# Side-chain edits in a minibinder against a Clostridium conserved domain protein

The target is a conserved domain protein from Clostridium, or possibly one domain of it: MSKKLCPKCGSEKIIPILYGYPTKEMFEDSDNDECILGGCCIASTEEAENLLNKYHCRECGFEWK

The starting design is a 94-residue minibinder: SNSEELRKLSPKTARAVADMIREDADIFARMIDAERKEKGRSRAFLAIKFADAILILRQEKKVLKDLRKIFGDDLKDVVDAVINAIDEVIAEVQ

The predicted pose of the binder on its target:
Amino acid sequence: MSKKLCPKCGSEKIIPILYGYPTKEMFEDSDNDECILGGCCIASTEEAENLLNKYHCRECGFEWK
Amino acid sequence: SNSEELRKLSPKTARAVADMIREDADIFARMIDAERKEKGRSRAFLAIKFADAILILRQEKKVLKDLRKIFGDDLKDVVDAVINAIDEVIAEVQ
Repeated sequence: MSKKLCPKCGSEKIIPILYGYPTKEMFEDSDNDECILGGCCIASTEEAENLLNKYHCRECGFEWK
Repeated sequence: SNSEELRKLSPKTARAVADMIREDADIFARMIDAERKEKGRSRAFLAIKFADAILILRQEKKVLKDLRKIFGDDLKDVVDAVINAIDEVIAEVQ
């Protein structure tokens, strides 16, 4: 039973950051606070590949890989 | 131009679009910072290397201007802040 916690504040309220052109499902998930829309077009470049955060803490706002 | 499709968005979804564009600008700022660690990086080098990213950000700024026209005061503050952020990161390489 592993549980991912925010490395800054310890909260369990962690959601994924999703990248790329948003689908209707992605917008719906964002509206329900189930994901962050992380960027579509700059995020897709080769130069951005190693810079993308994967997680967002809903408690304190911290983002990490 | 996709202003007709933008008019169909809810204000909450339109805010999410603006926040997504802000994330692209933040990513570009990090790309610039990563490249500055390389010896010999000039402003001209960065402008050439990131020419396509700059064009993307300028297109995203046009989307923000359309959102401002469509949603008015509901989004003005967030849209203006993101436009300013885009202008600032582009200015770092031009």

The site centres on a target loop running through Leu37, Gly38, Gly39, Cys40 and Cys41 into Ile42 and Ala43. Target Pro22, Phe27 and Asp31 form one flank, and Glu47, Ala48, Leu51 and Leu52 the other. The binder lays its second helix across all three regions, while its third helix meets target Cys41, Ile42 and Glu47.

All structures and effects on binding described here are computed, not measured. Each variant is compared with the parent sequence, meaning the best design so far, and every edit is made in the binder.

(1) Asp24 to Glu has a strongly negative predicted effect. In the parent sequence, this second-helix aspartate rests against target Gly39, Cys41 and Ile42 and hydrogen bonds to the backbone from Cys40 through Ala43. With glutamate, the binder has no reliable placement on the target. The charge is unchanged, so the extra methylene probably carries the carboxylate out of register with that backbone.

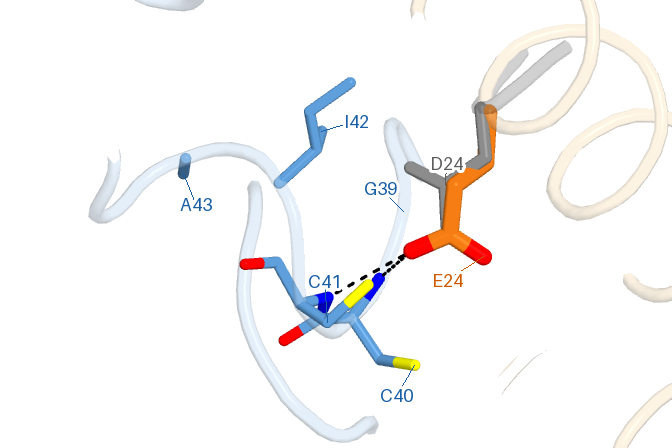
Binder Asp24 to Glu beside target Gly39 through Ala43, with the old side chain gray, the new one orange and target residues blue. Each close-up shows one of several predicted models, with close polar atoms joined by dashes; the description keeps to bonds found in a majority of the models.

(2) For Lys49 to His, the predicted effect is also strongly negative. The lysine, on the third helix, only grazes target Glu47, yet the variant yields no dependable complex. Losing a positive charge near an acid may matter, but so slight a contact does not explain the size of the drop.

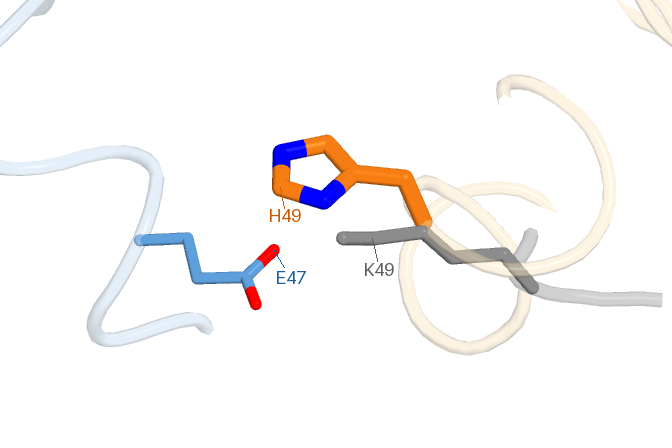
Binder Lys49 to His, shown with target Glu47.

(3) Arg30 to Lys and Glu60 to Lys together have a large negative predicted effect. Binder Arg30 hydrogen bonds to the backbone of target Leu51, while binder Glu60 lies at the fringe of target Cys40 and Cys41. The variant cannot be placed with confidence. The shorter lysine might miss the backbone bond, or the charge reversal might be unfavorable, and the two cannot be separated here.

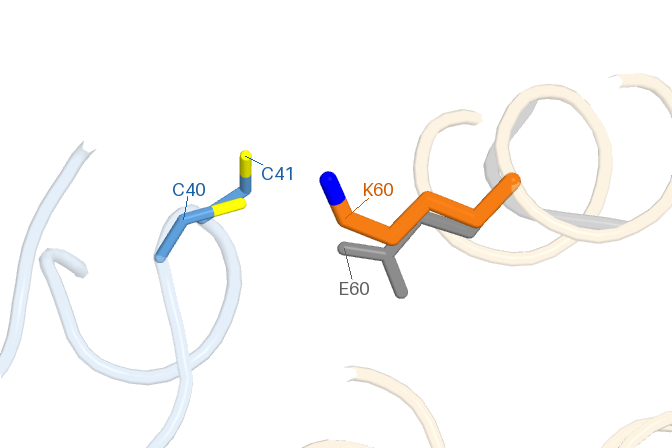
Binder Glu60 to Lys near target Cys40 and Cys41, with the variant laid onto the pose of the parent sequence.

(4) The predicted effect of Ile27 to Lys is sharply negative. From the second helix, the isoleucine nestles among target Ile42, Ala43 and Leu52. No convincing bound arrangement remains with lysine, plausibly because its charge would have to shed water in a nonpolar patch that offers nothing in return.

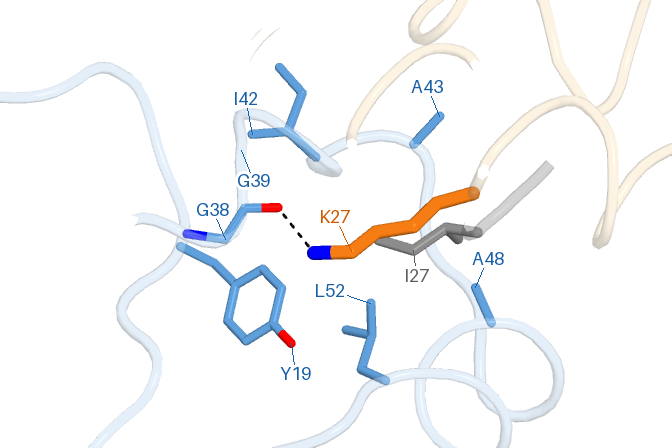
Binder Ile27 to Lys among target residues including Ile42, Ala43 and Leu52.

(5) Pairing Phe28 to Leu with Met31 to Asp gives a strongly negative predicted effect. Binder Phe28 only brushes target Ile42, whereas binder Met31 lies against target Glu47, Ala48 and Leu51. The variant's position on the target is uncertain. Aspartate would remove nonpolar surface and bring an acid toward Glu47, which makes it a reasonable suspect, though neither edit is tested alone.

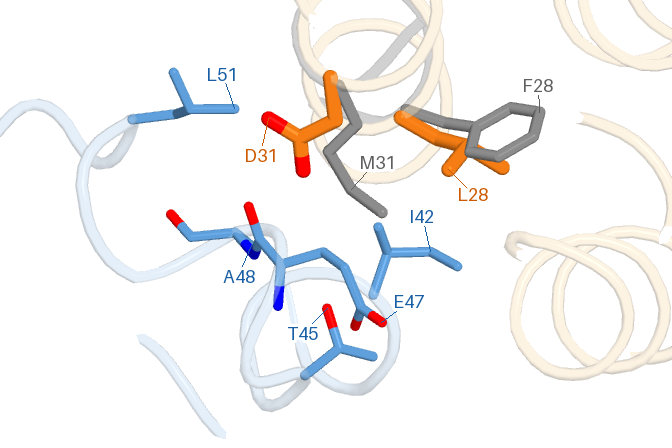
Binder Phe28 to Leu and Met31 to Asp, overlaid on the pose of the parent sequence near target Ile42, Glu47, Ala48 and Leu51.

(6) With Asp24 to Ile and Leu57 to Thr, the predicted effect is again heavily negative. Isoleucine cannot make the aspartate's side-chain hydrogen bonds to the target backbone, and threonine offers less nonpolar surface where the third-helix leucine meets target Ile42. Either loss could explain why no trustworthy complex emerges.

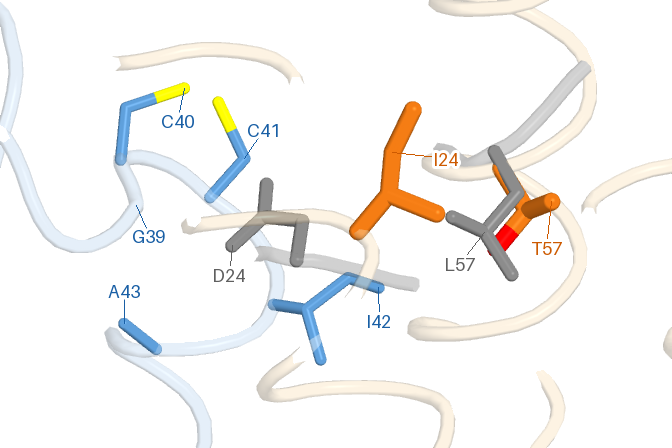
Binder Asp24 to Ile and Leu57 to Thr, overlaid on the pose of the parent sequence beside target Gly39 through Ala43.

(7) Ala16 to Lys has a positive predicted effect, and this variant becomes the parent sequence. The small second-helix alanine scarcely reaches target Leu37. Lysine lies along target Phe27 and Leu37, hydrogen bonds to Ser30 and forms a salt bridge with Asp31. Its hydrocarbon stem and charged tip appear to suit a nonpolar patch with an acidic rim. The gain comes even though binder Lys12 loses its packing against target Asp31, and binder Met20 its contact with target Gly39.

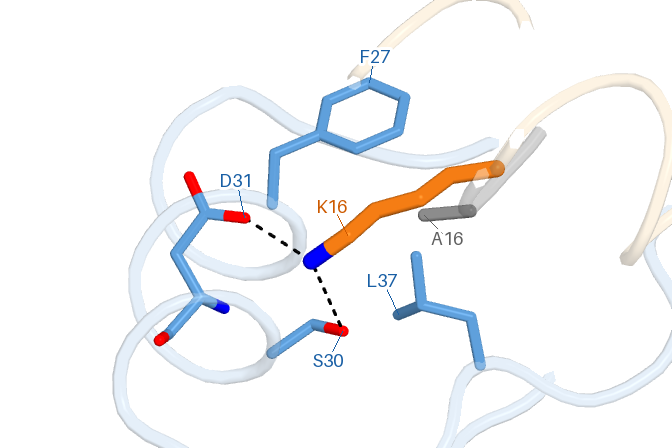
Binder Ala16 to Lys with target Phe27, Ser30, Asp31 and Leu37.

(8) Changing Met20 to Arg produces a large negative predicted effect. In the parent sequence, this second-helix methionine fits against target Pro22, Leu37 and Cys40. Arginine leaves the binder without a well-defined position. Both side chains are long and flexible, but a bulky charged tip is probably a poor match for this largely nonpolar surface.

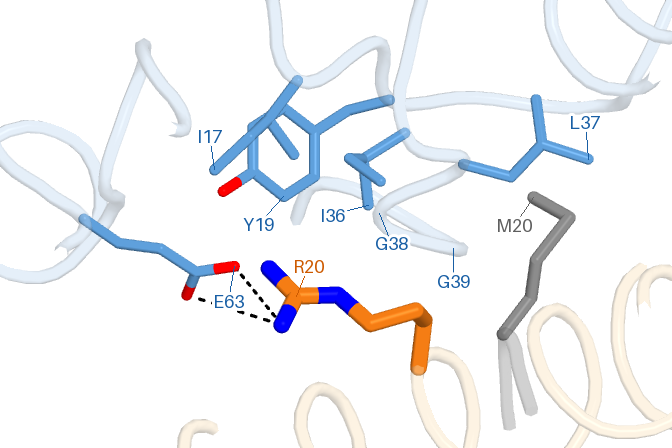
Binder Met20 to Arg near target residues including Tyr19, Leu37, Gly38 and Gly39.

(9) Ile27 to Gln is strongly negative in its predicted effect. The isoleucine's contacts with target Ile42, Ala43 and Leu52 again give way to an unreliable complex. Since neutral glutamine fares poorly as lysine did, charge alone is unlikely to be the problem, and the position seems to need a hydrophobic side chain.

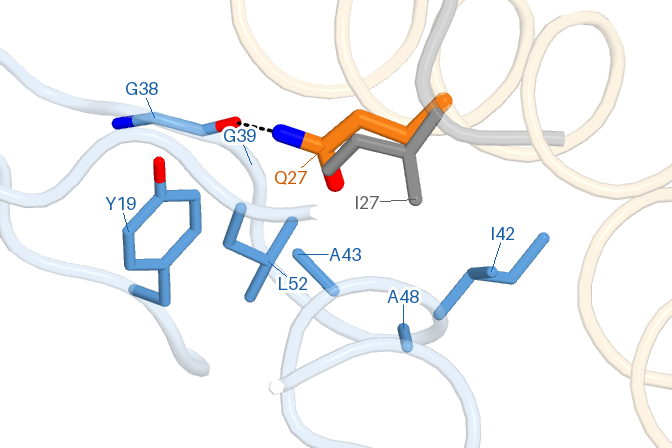
Binder Ile27 to Gln, with target Ile42, Ala43 and Leu52 among the residues drawn.

(10) The predicted effect of Glu23 to Arg is positive, so the edit joins Lys16 in the parent sequence. Both side chains contact target Gly38 from the second helix, but arginine adds a salt bridge to target Glu63, the likely source of the gain. Elsewhere, binder Met20 regains target Gly39, while binder Lys12 and Lys16 lose their salt bridges to target Asp31.

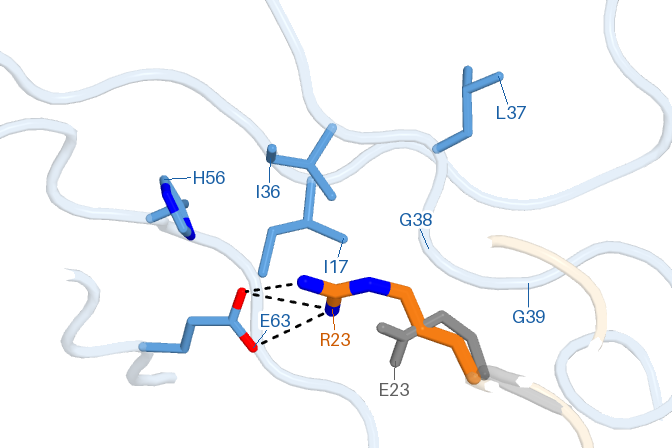
Binder Glu23 to Arg near target residues including Gly38 and Glu63.

(11) Thr13 to Asp combined with Ala53 to His has a positive predicted effect, and both edits are carried forward. Binder position 13 keeps its contact with target Phe27, though it now puts a negative charge near target Asp31. On the third helix, alanine hardly reaches target Ile42, whereas histidine fits against Ile42, Thr45 and Glu47 and hydrogen bonds to the last two. Binder Leu9 also meets target Phe27 and both lysine bridges to Asp31 return, while binder Met20 loses target Gly39 and Cys40. The contacts point toward histidine, but this pair cannot assign the credit.

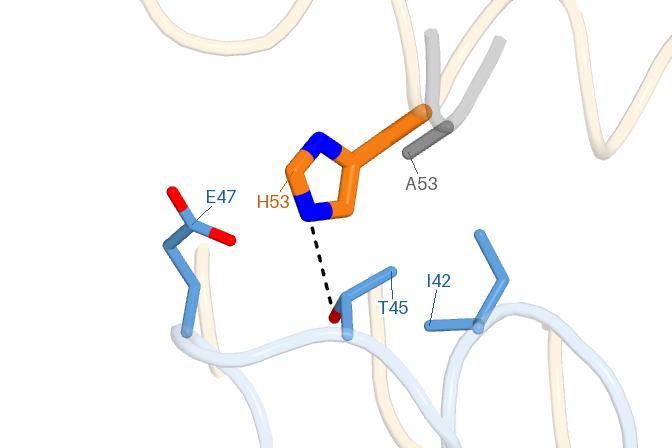
Binder Ala53 to His with target Ile42, Thr45 and Glu47.

(12) For Phe28 to Glu, the predicted effect is strongly negative. The phenylalanine makes only glancing contact with target Ile42, and glutamate makes no lasting contact at all. Despite some added packing elsewhere, binder Asp24 loses its bonds to the backbone of target Ile42 and Ala43, and binder Glu35 approaches the like charge of target Glu47. The ring may therefore support the interface indirectly, by holding the binder's helices in position.

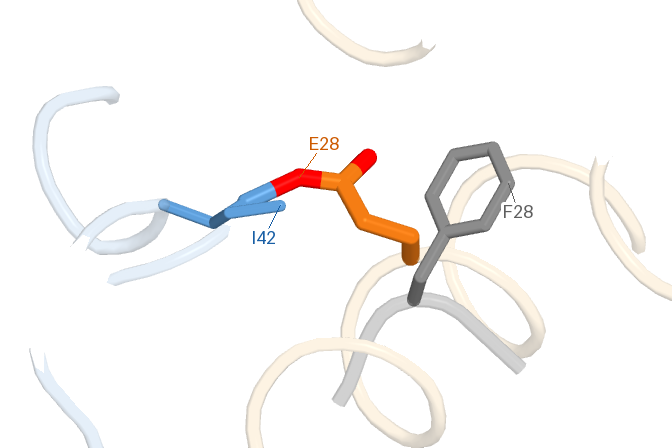
Binder Phe28 to Glu, shown with target Ile42.

(13) Asp24 to Arg together with Arg30 to Leu has a large negative predicted effect. Of the four target residues whose backbone the aspartate bonds, arginine keeps only Cys40. Leucine still touches target Leu51 but cannot supply the hydrogen bond. Binder Leu9 and Val17 also lose target Phe27, and binder Ile27 loses target Ile42. Both edits remove backbone bonds, so both may contribute.

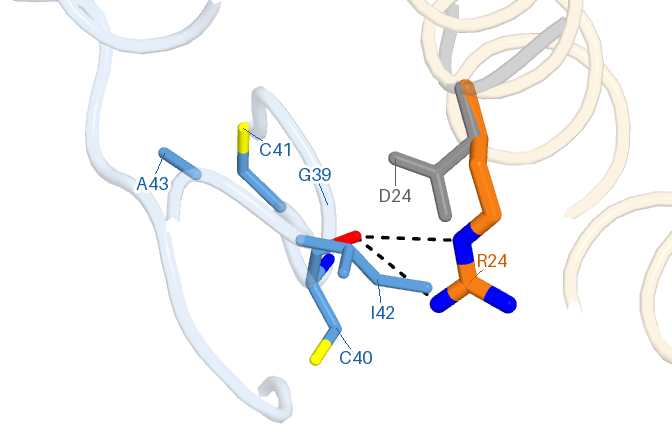
Binder Asp24 to Arg beside target Gly39 through Ala43.

(14) Asp13 to Asn is essentially neutral in its predicted effect, and the parent sequence keeps aspartate. Asparagine preserves the contact with target Phe27 and removes the like charge near target Asp31. That repulsion apparently costs little, perhaps because water and the binder's neighboring lysines offset it.

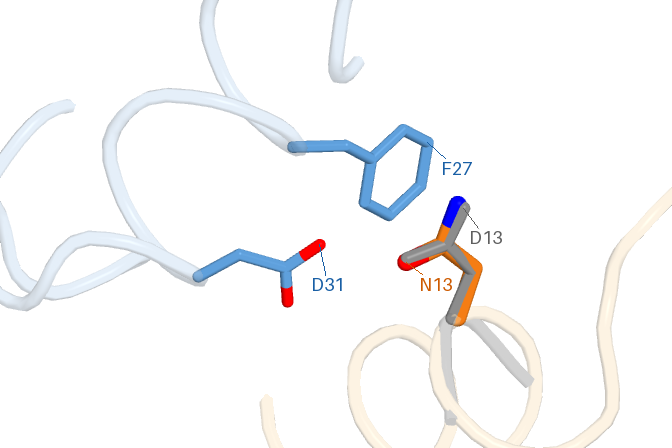
Binder Asp13 to Asn with target Phe27 and Asp31.

(15) His53 to Trp gives a sharply negative predicted effect. Tryptophan still contacts target Ile42, Thr45 and Glu47 and bonds to Thr45, but the hydrogen bond to Glu47 disappears, as does binder Phe50's contact with that residue. Histidine's compact ring has two nitrogens available for two partners. The larger ring has only one and may also crowd its neighbors.

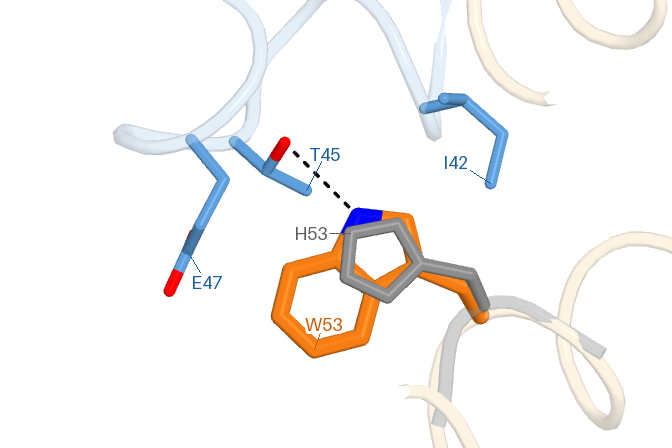
Binder His53 to Trp beside target Ile42, Thr45 and Glu47.

(16) The predicted effect of Asp24 to Tyr is strongly negative. In place of the aspartate's bonds to target Cys40 through Ala43, there is no credible bound arrangement. An aromatic ring is probably too large for this spot, and one hydroxyl is a poor substitute for a carboxylate.

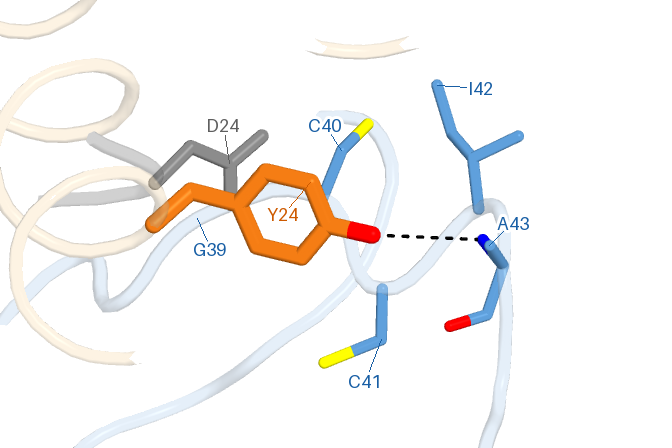
Binder Asp24 to Tyr with target Gly39 through Ala43.

(17) Asp24 to Asn likewise has a large negative predicted effect. Asparagine retains contact with target Ile42 but none of the backbone hydrogen bonds. Binder Ile27, Phe50 and His53 also lose some packing, and a new salt bridge from binder Lys49 to target Glu47 does not compensate. Asparagine is nearly the size of aspartate, which suggests that the target backbone needs the charge and paired acceptor oxygens as well as the short reach.

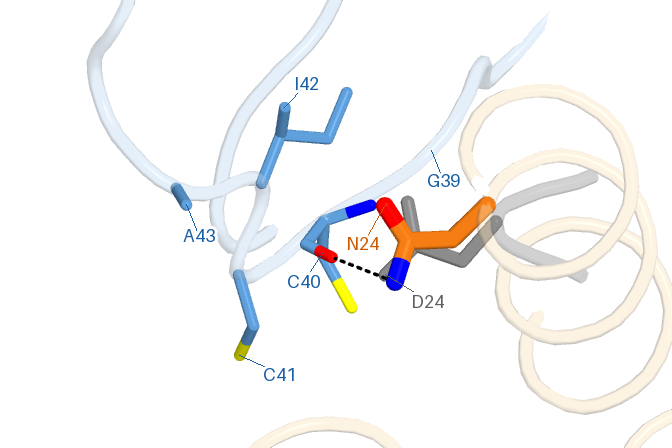
Binder Asp24 to Asn beside target Gly39 through Ala43.

The best design overall is variant 11, which carries Thr13 to Asp, Ala16 to Lys, Glu23 to Arg and Ala53 to His. Its interface is modelled with confidence, and its predicted binding is far better than that of the starting design.

Its sequence is: SNSEELRKLSPKDARKVADMIRRDADIFARMIDAERKEKGRSRAFLAIKFADHILILRQEKKVLKDLRKIFGDDLKDVVDAVINAIDEVIAEVQ

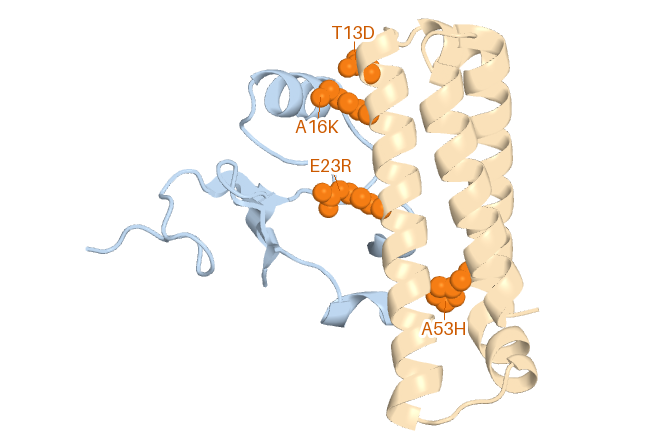
The final complex, with the target pale blue, the binder pale orange and side chains that differ from the start as orange spheres.

Above all, the predictions favor an aspartate at binder position 24, facing the target backbone from Cys40 through Ala43. Even glutamate and asparagine are poor substitutes. Around it, they favor hydrophobic side chains at binder positions 20 and 27, with Phe28 as a likely indirect support. Binder Met31, Leu57 and the backbone-bonding Arg30 also seem worth keeping, although they are edited only in pairs. Binder Lys49 is preferred to histidine for reasons the contacts leave unclear.

Toward the edges, the predictions favor side chains that both pack and reach a polar partner: lysine at binder position 16 for target Phe27, Ser30 and Asp31, arginine at 23 for target Gly38 and Glu63, and histidine at 53 for target Thr45 and Glu47. Binder position 13 accepts aspartate or asparagine about equally. The predictions disfavor polar or charged groups in the nonpolar contacts at positions 20 and 27, an acid at 28, a ring as bulky as tryptophan at 53, and edits that disturb the hydrogen bonds of binder Asp24.